The target is the NadR/Ttd14 AAA domain-containing protein from Mycoplasmopsis columbina.

Target sequence: MTNKEIKIIFLGGMSESGKSTAGIYFQNTLNYERLKIIKIEKELMDYFQIDYSGNKENFSNALEKLYQQENIYELFLEKILIYSNGKNVTLESLYRSEIFTNITNLHKKTYCFYFEANKNLRMLREFVKVNLENPMPHCRFVNHFETKESFKRKHNAHLVKEIATHIINNDDSKENFYSKLKDIEKSLN

Starting minibinder sequence: VDEKFEKLFEKLRELLIKFKKNGPPSSEEIRKKIKKYLPDEDEDLIEAAIDALERALEYLKEKKK

Predicted complex (target, then binder):
């Protein structure tokens, strides 16, 4: 059951840098299990009886309490292994570097991919996605995008690059990006 | 914000509202319609917009699973 040979790939990066695109590709083409960090965090907060209801700042405070618990990273890894069901896994989105740096001490095949793309491309990708779901005017969209970016920077999401095992540019076509991902995955031990 | 991108965004918004009403067209129809709305735009920007649309459609398809 506790197969220690699976690959665990954390996916980091700012808005529309390629995290979800990569997660979908690994799932659909390479047969990875696609996991969400926030779901594991919520389950563990429930286990520790930490209240995470309310606004984003309340949620951030609850996460601080969670990551102060004894054996938190061992419990996190245990959840990953259970949900993997023997498959390699991706985890999105890695914003807290300590998750990777601690889990890599507990599991050998652990990697961190940090995705980068030009800001104008990231805004274009987000704009198209948002307007397919819930249309909004450009002026409101700019505020929406900058607010999301500012919040992620406040919580050090951009610093994941400093501990990443792979930094992956996503400035070109989706097909070029997939080709990079395939080659990198092949090179992993 | 780059004024070229602002112009692109507003024309794209108009097209995306039509896509939402009528369902997503084929990749060739997407290209034709984007070129019709943005005839004077840089070819690289047109390709980036088509690519962004394809990424968004794939994302939404996966989200609905």

All structures and binding effects here are model predictions, and experiments might show something different.

Problem: Binder Phe5 rests against target Asn120, and binder Glu10 hydrogen-bonds to the backbone of target His138. How do F5M and E10I change predicted binding?

Solution: They boost it. Met5 keeps the Asn120 contact, Ile10 lies against His138, and binder Glu6 and Arg13 gain hydrogen bonds to target His138 and Asn131. A nonpolar neighbor may suit the histidine ring, though neither mutation is tested alone. This variant becomes the running best.

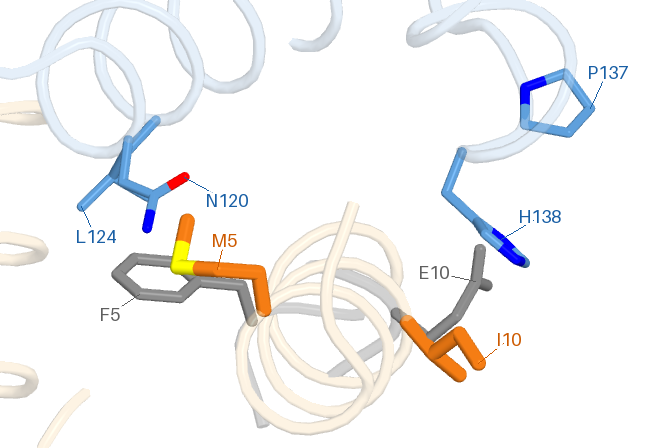
F5M and E10I near target Asn120 and His138, with old side chains gray, new ones orange and target residues blue. Throughout, dashed lines are the polar contacts of just the one model drawn; the text goes by what most predictions agree on, which may be fewer bonds.

Problem: Binder Arg13 spans target Phe127, Asn131, Met136 and Pro137, Leu53 touches target Val128 and Leu132, and Glu58 forms a salt bridge with target Lys174. If we make R13H, L53F and E58R, do we lose predicted affinity?

Solution: Yes, it falls. His13 keeps arginine's hydrogen bonds but misses Phe127, and Phe53 reaches only Val128. Arg58 gives up the salt bridge and brings positive charge toward a lysine, a plausible cost.

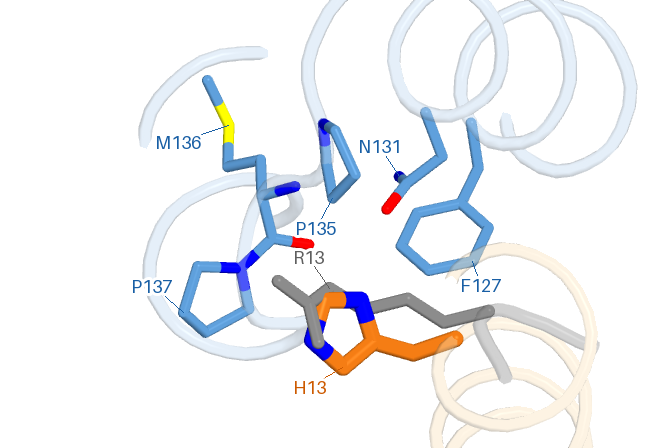
R13H beside target Phe127, Asn131 and Met136.

Problem: Binder Ala48 grazes target Leu121 and Leu124, while Tyr59 leans on target Lys129. What do A48L and Y59E do to computed affinity?

Solution: They reduce it. Leu48 reaches Leu121, and Glu59 pairs with Lys129 but sits near target Glu16. Binder Ala52 also loses target Leu124. Charge repulsion or the added bulk could be responsible.

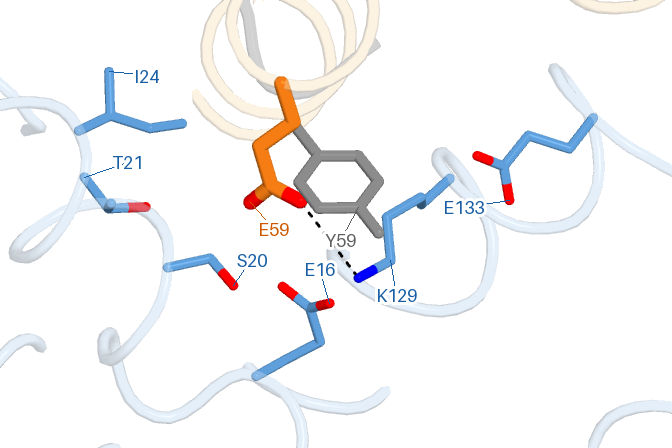
Y59E among target Glu16, Ile24 and Lys129.

Problem: Binder Arg55 lies along target Arg125 and Lys174, hydrogen-bonding to Asn170 and the Asp172 backbone. Binder Ala48 is at the fringe of the interface. How is predicted binding affected by A48S and R55M?

Solution: Negatively. Ser48 stays peripheral, and Met55 retains only Lys174. Methionine cannot donate arginine's hydrogen bonds, which probably matter more than relieving repulsion from Arg125.

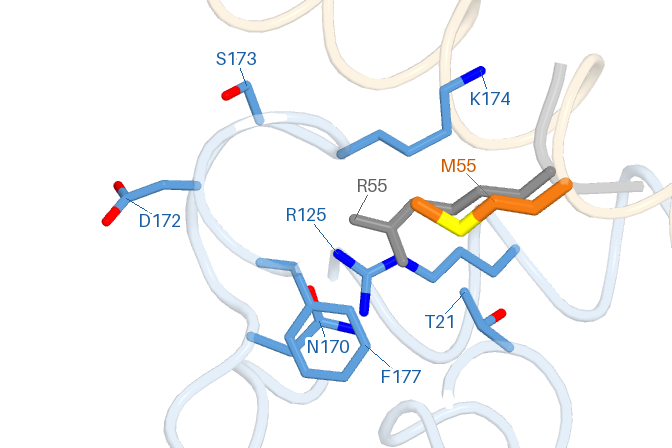
R55M near target Arg125, Asn170, Asp172 and Lys174.

Problem: Binder Glu41, in a loop, has no lasting target contact, Leu53 touches target Val128 and Leu132, and Glu54 sits near target Glu175. Would you expect E41M, L53V and E54I to make a better or a worse binder?

Solution: A better one, the model predicts. Met41 stays clear of the target, Val53 keeps Val128, and Ile54 brushes target Lys174, against which binder Glu58 now settles. Removing the repulsion from Glu175 is a likely contributor. All three mutations join the running best.

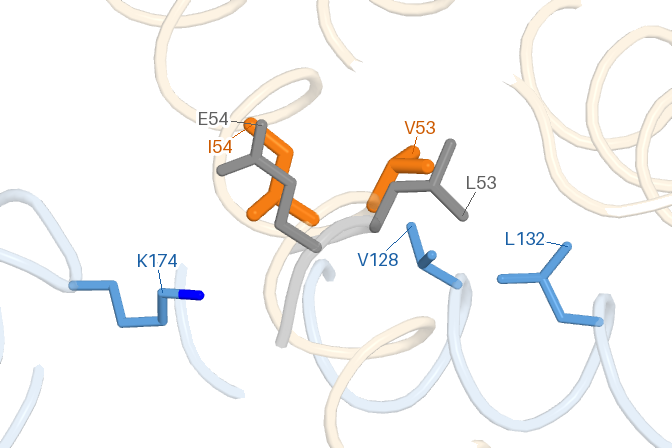
L53V and E54I with target Val128, Leu132 and Lys174.

Problem: Binder Glu6 hydrogen-bonds to target His138, Asp51 meets target Ser173 and the Lys174 backbone, and Glu62 touches target Ile24 and bonds to Asn28. Are E6Y, D51E and E62D tolerated without loss of predicted affinity?

Solution: No, a great deal is lost. Tyr6 adds target Val142 but drops its hydrogen bond, Glu51 leaves Ser173, and Asp62 trades Asn28 for a salt bridge with target Arg34. The new contacts apparently cannot replace the original polar fit.

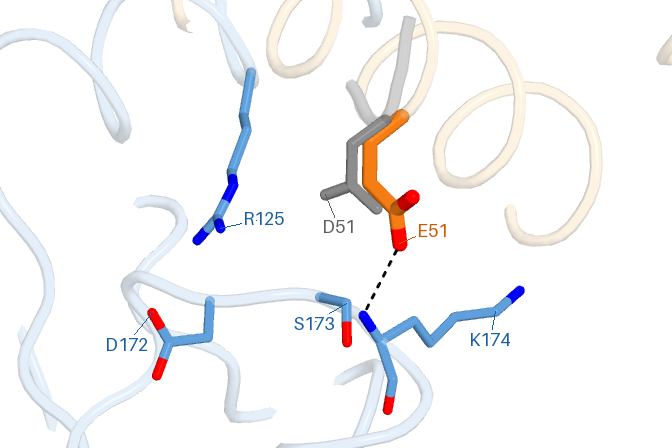
D51E beside target Ser173 and Lys174.

Problem: Binder Phe19 only skims target Leu132, and Tyr59 contacts target Ser20 and Lys129. Briefly, how do F19I and Y59E change modelled binding?

Solution: They leave it about as is, so the running best stands. Ile19 meets Leu132, while Glu59 again pairs with Lys129 near target Glu16. Y59E is therefore not always damaging: its partner mutations or the changed background may explain the two outcomes.

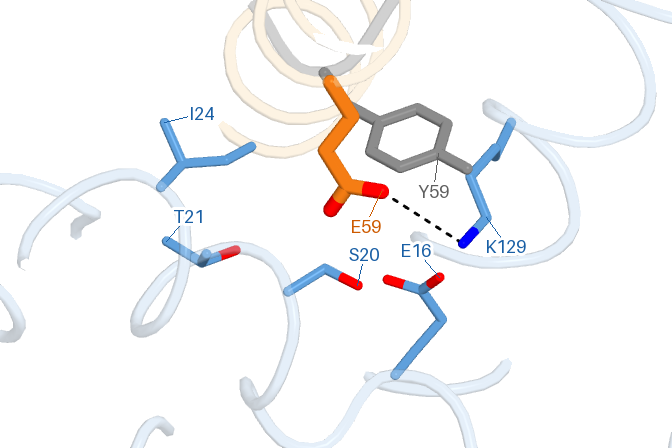
Y59E with target Glu16, Ser20 and Lys129.

Problem: Binder Pro24, in a loop, makes no steady contact, whereas Leu57 touches target Leu132. If we make P24I and L57M, does predicted affinity drop?

Solution: No, it is roughly kept. The binder's new Ile24 reaches Leu132 as Met57 lets go, so one nonpolar contact may offset the other. Neither mutation is carried forward.

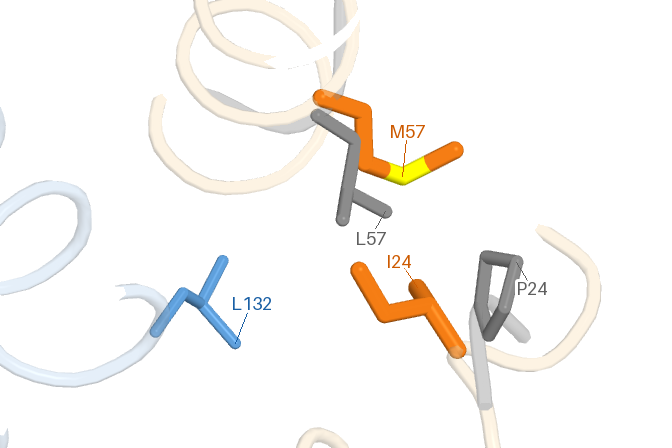
P24I and L57M around target Leu132.

Problem: Binder Phe9 nestles among target Met123, Leu124, Phe127, His138 and Phe141. Binder Glu6 also holds His138, and Lys65 is free of the target. What do E6A, F9G and K65E do to predicted affinity?

Solution: They reduce it sharply. Ala6 and Gly9 hardly reach the target, and Glu65 stays free. Glycine leaves a largely hydrophobic pocket empty and tends to destabilize helices, making it the likeliest cause.

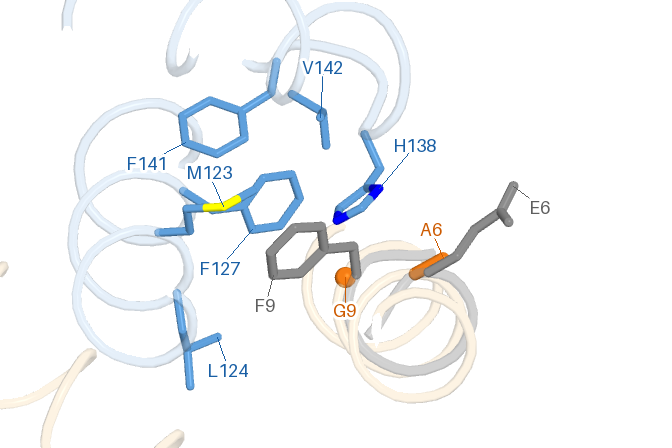
F9G and E6A facing target Met123, Phe127, His138 and Phe141.

Problem: Binder Asp51 holds target Ser173 and Lys174, Val53 touches target Val128, and Glu62 bonds to target Asn28. How is computed binding affected by D51I, V53I and E62S?

Solution: Very negatively. Ile53 keeps Val128, but Ile51 and Ser62 both disengage. Isoleucine cannot accept aspartate's hydrogen bond, and serine is probably too short to reach Asn28.

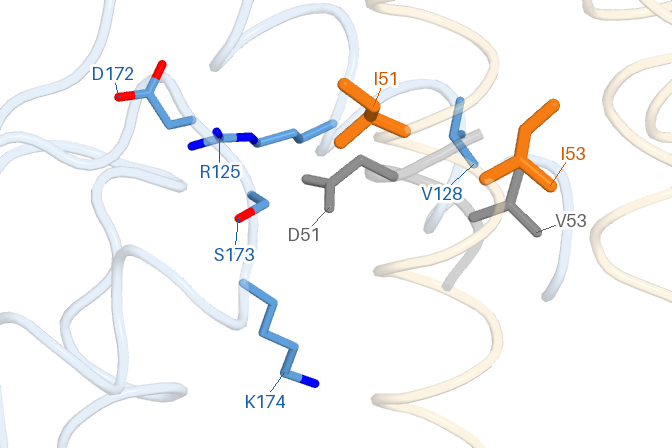
D51I and V53I near target Val128, Ser173 and Lys174.

Problem: Binder Asp51 and Arg55 hydrogen-bond to the target stretch from Asn170 to Lys174, which Ile54 just brushes. Do D51F, I54D and R55W give a better or a worse predicted binder?

Solution: A much worse one. Phe51 lies on target Asp172 and Ser173, Asp54 pairs with Lys174, and Trp55 extends to target Thr21 and Phe177. The hydrogen bonds from positions 51 and 55 vanish, suggesting that aromatic bulk is a poor substitute here.

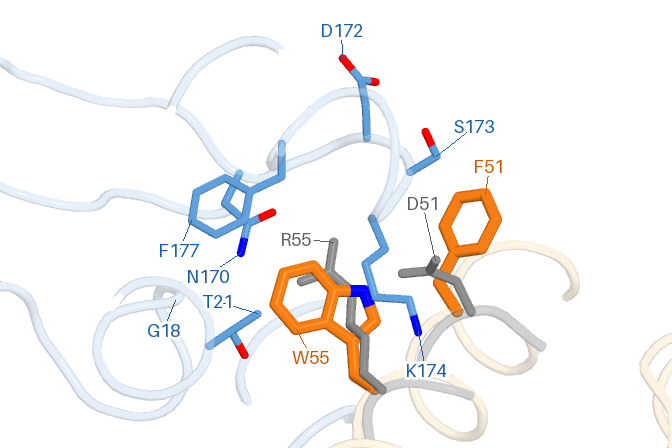
R55W and D51F among target Thr21, Asn170, Ser173 and Phe177.

Problem: Binder Phe9 fills the pocket by target Leu124 and Phe127, Asp51 bonds to the target's Lys174 backbone, and Ala52 sits against target Arg125 and Val128. Are F9M, D51E and A52F tolerated in the model?

Solution: No, predicted affinity falls steeply. Met9 swaps Leu124 for target Val142, Glu51 loses the backbone bond, and Phe52 gains no new partners. Binder Arg13 and Leu16 also lose contacts, perhaps because the larger residue at 52 shifts the helices.

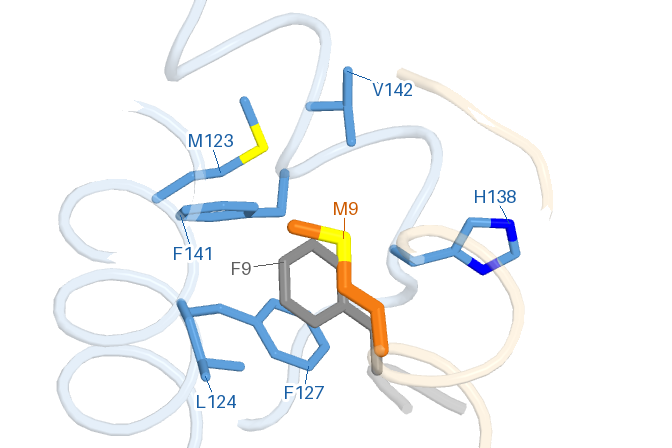
F9M with target Leu124, Phe127 and Val142.

Problem: Binder Glu6 bonds to target His138, and Glu62 engages target Ile24 and Asn28. In short, how do E6T and E62N change predicted binding?

Solution: They erode it. Asn62 preserves both partners, but Thr6 scarcely reaches His138. That lost hydrogen bond is the most visible explanation, though removing negative charge could also matter.

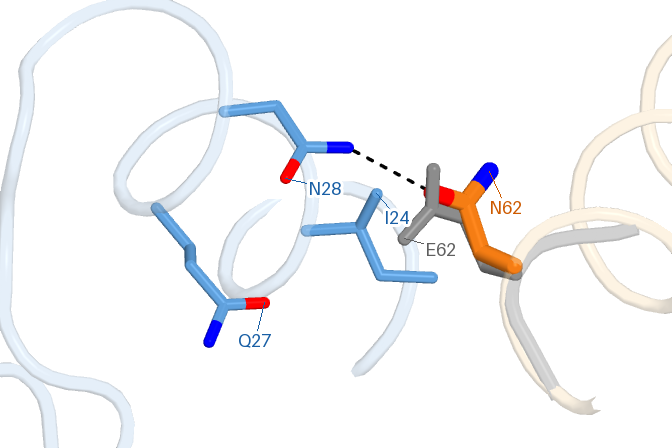
E62N beside target Ile24 and Asn28.

Problem: Binder Leu16 contacts target Phe127, Val128, Asn131 and Leu132. Binder Val53 shares Val128, and Asp51 holds target Ser173 and Lys174. If we make L16T, D51E and V53A, do we lose modelled affinity?

Solution: Yes, heavily. Glu51 keeps aspartate's contacts this time, but Thr16 loses Phe127 and Val128, and Ala53 nearly leaves Val128. The smaller side chains probably leave this hydrophobic patch poorly covered.

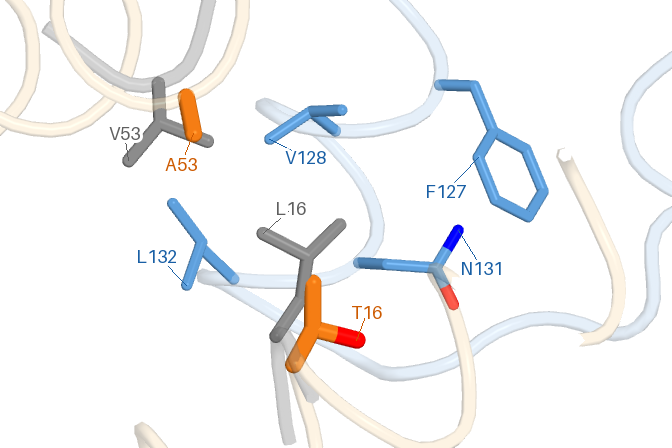
L16T and V53A facing target Phe127, Val128 and Leu132.

Problem: Binder Arg13 bonds to target Asn131 and Met136, Leu16 covers target Phe127 and Val128, and Arg55 bonds to target Asn170 and Asp172. What do R13T, L16T and R55W do to predicted affinity?

Solution: They lower it greatly. Thr13 hardly makes contact, Thr16 again misses Phe127 and Val128, and Trp55 reaches target Thr21 and Phe177 without hydrogen bonding. Both interface helices probably lose their grip.

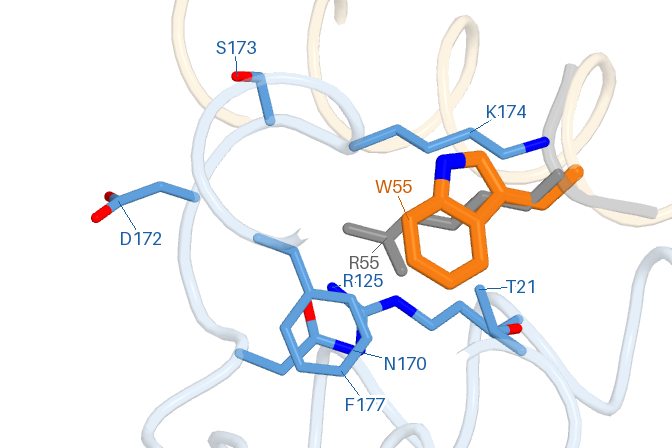
R55W near target Thr21, Asn170, Asp172 and Phe177.

Problem: Binder Ile17 rests on target Pro135, while Ala49 and Ile54 graze target Leu124 and Lys174, respectively. How is predicted binding affected by I17F, A49Y and I54Y?

Solution: Negatively. Phe17 keeps Pro135, Tyr49 reaches Leu124 and Val128, and Tyr54 stays marginal. Binder Val1 and Met5 lose contact and Glu6 loses its hydrogen bond, so the added bulk may displace the first helix.

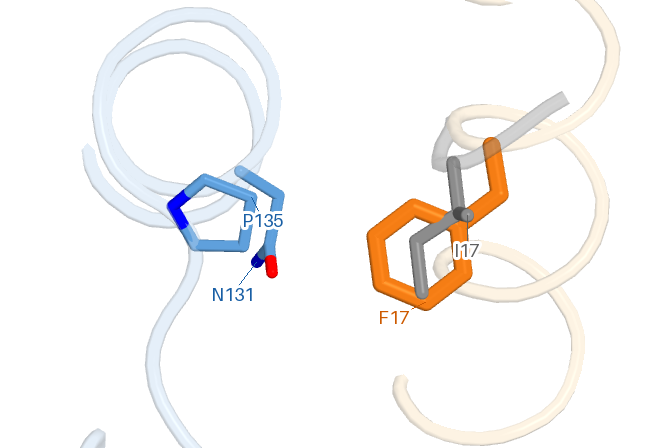
I17F beside target Asn131 and Pro135.

Problem: Binder Leu12 skims target Leu124 and Val128, Arg13 bonds to target Asn131 and Met136, and Val53 touches Val128. Would L12E, R13E and V53Y make the predicted binder better or worse?

Solution: Far worse, and the model finds no reliable bound arrangement, so new contacts cannot be described. Acidic residues beside a hydrophobic patch, along with the loss of arginine's hydrogen bond donors, are plausible causes.

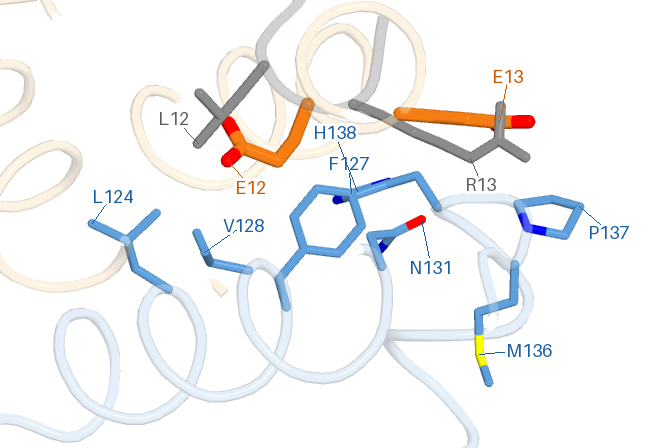
R13E and L12E near target Leu124, Val128, Asn131 and Met136.

The best design overall carries F5M, E10I, E41M, L53V and E54I. It is predicted to bind far better than the starting design, with a confidently modelled interface.

Final sequence: VDEKMEKLFIKLRELLIKFKKNGPPSSEEIRKKIKKYLPDMDEDLIEAAIDAVIRALEYLKEKKK

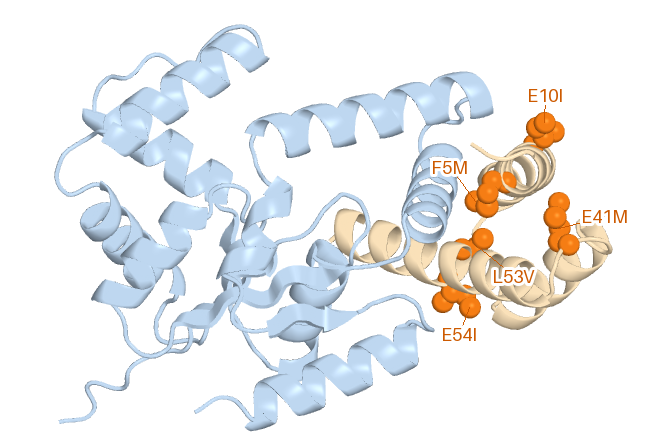
The final complex, with the target pale blue, the binder pale orange and side chains that differ from the start as orange spheres.

Because mutations came in groups, each position's role is an inference. On the binder's first helix, the predictions favor an aromatic Phe9 in the pocket around target Phe127, and a hydrophobic Leu16 over target Val128 and Leu132. They also favor long hydrogen-bonding side chains: Glu6 for target His138, and Arg13 for target Asn131 and Met136.

On the third helix, they favor Asp51 and Arg55 bonding to the target's Asn170 to Lys174 stretch, Glu58 pairing with target Lys174, and Glu62 reaching target Asn28. Compact nonpolar residues suit binder positions 52 and 53, and isoleucine fits at 10 and 54.

The predictions disfavor shrinking binder residues 6, 9, 13 or 16, replacing Asp51 or Arg55, placing acid at 54 near target Glu175, and crowding the third helix with new aromatic rings.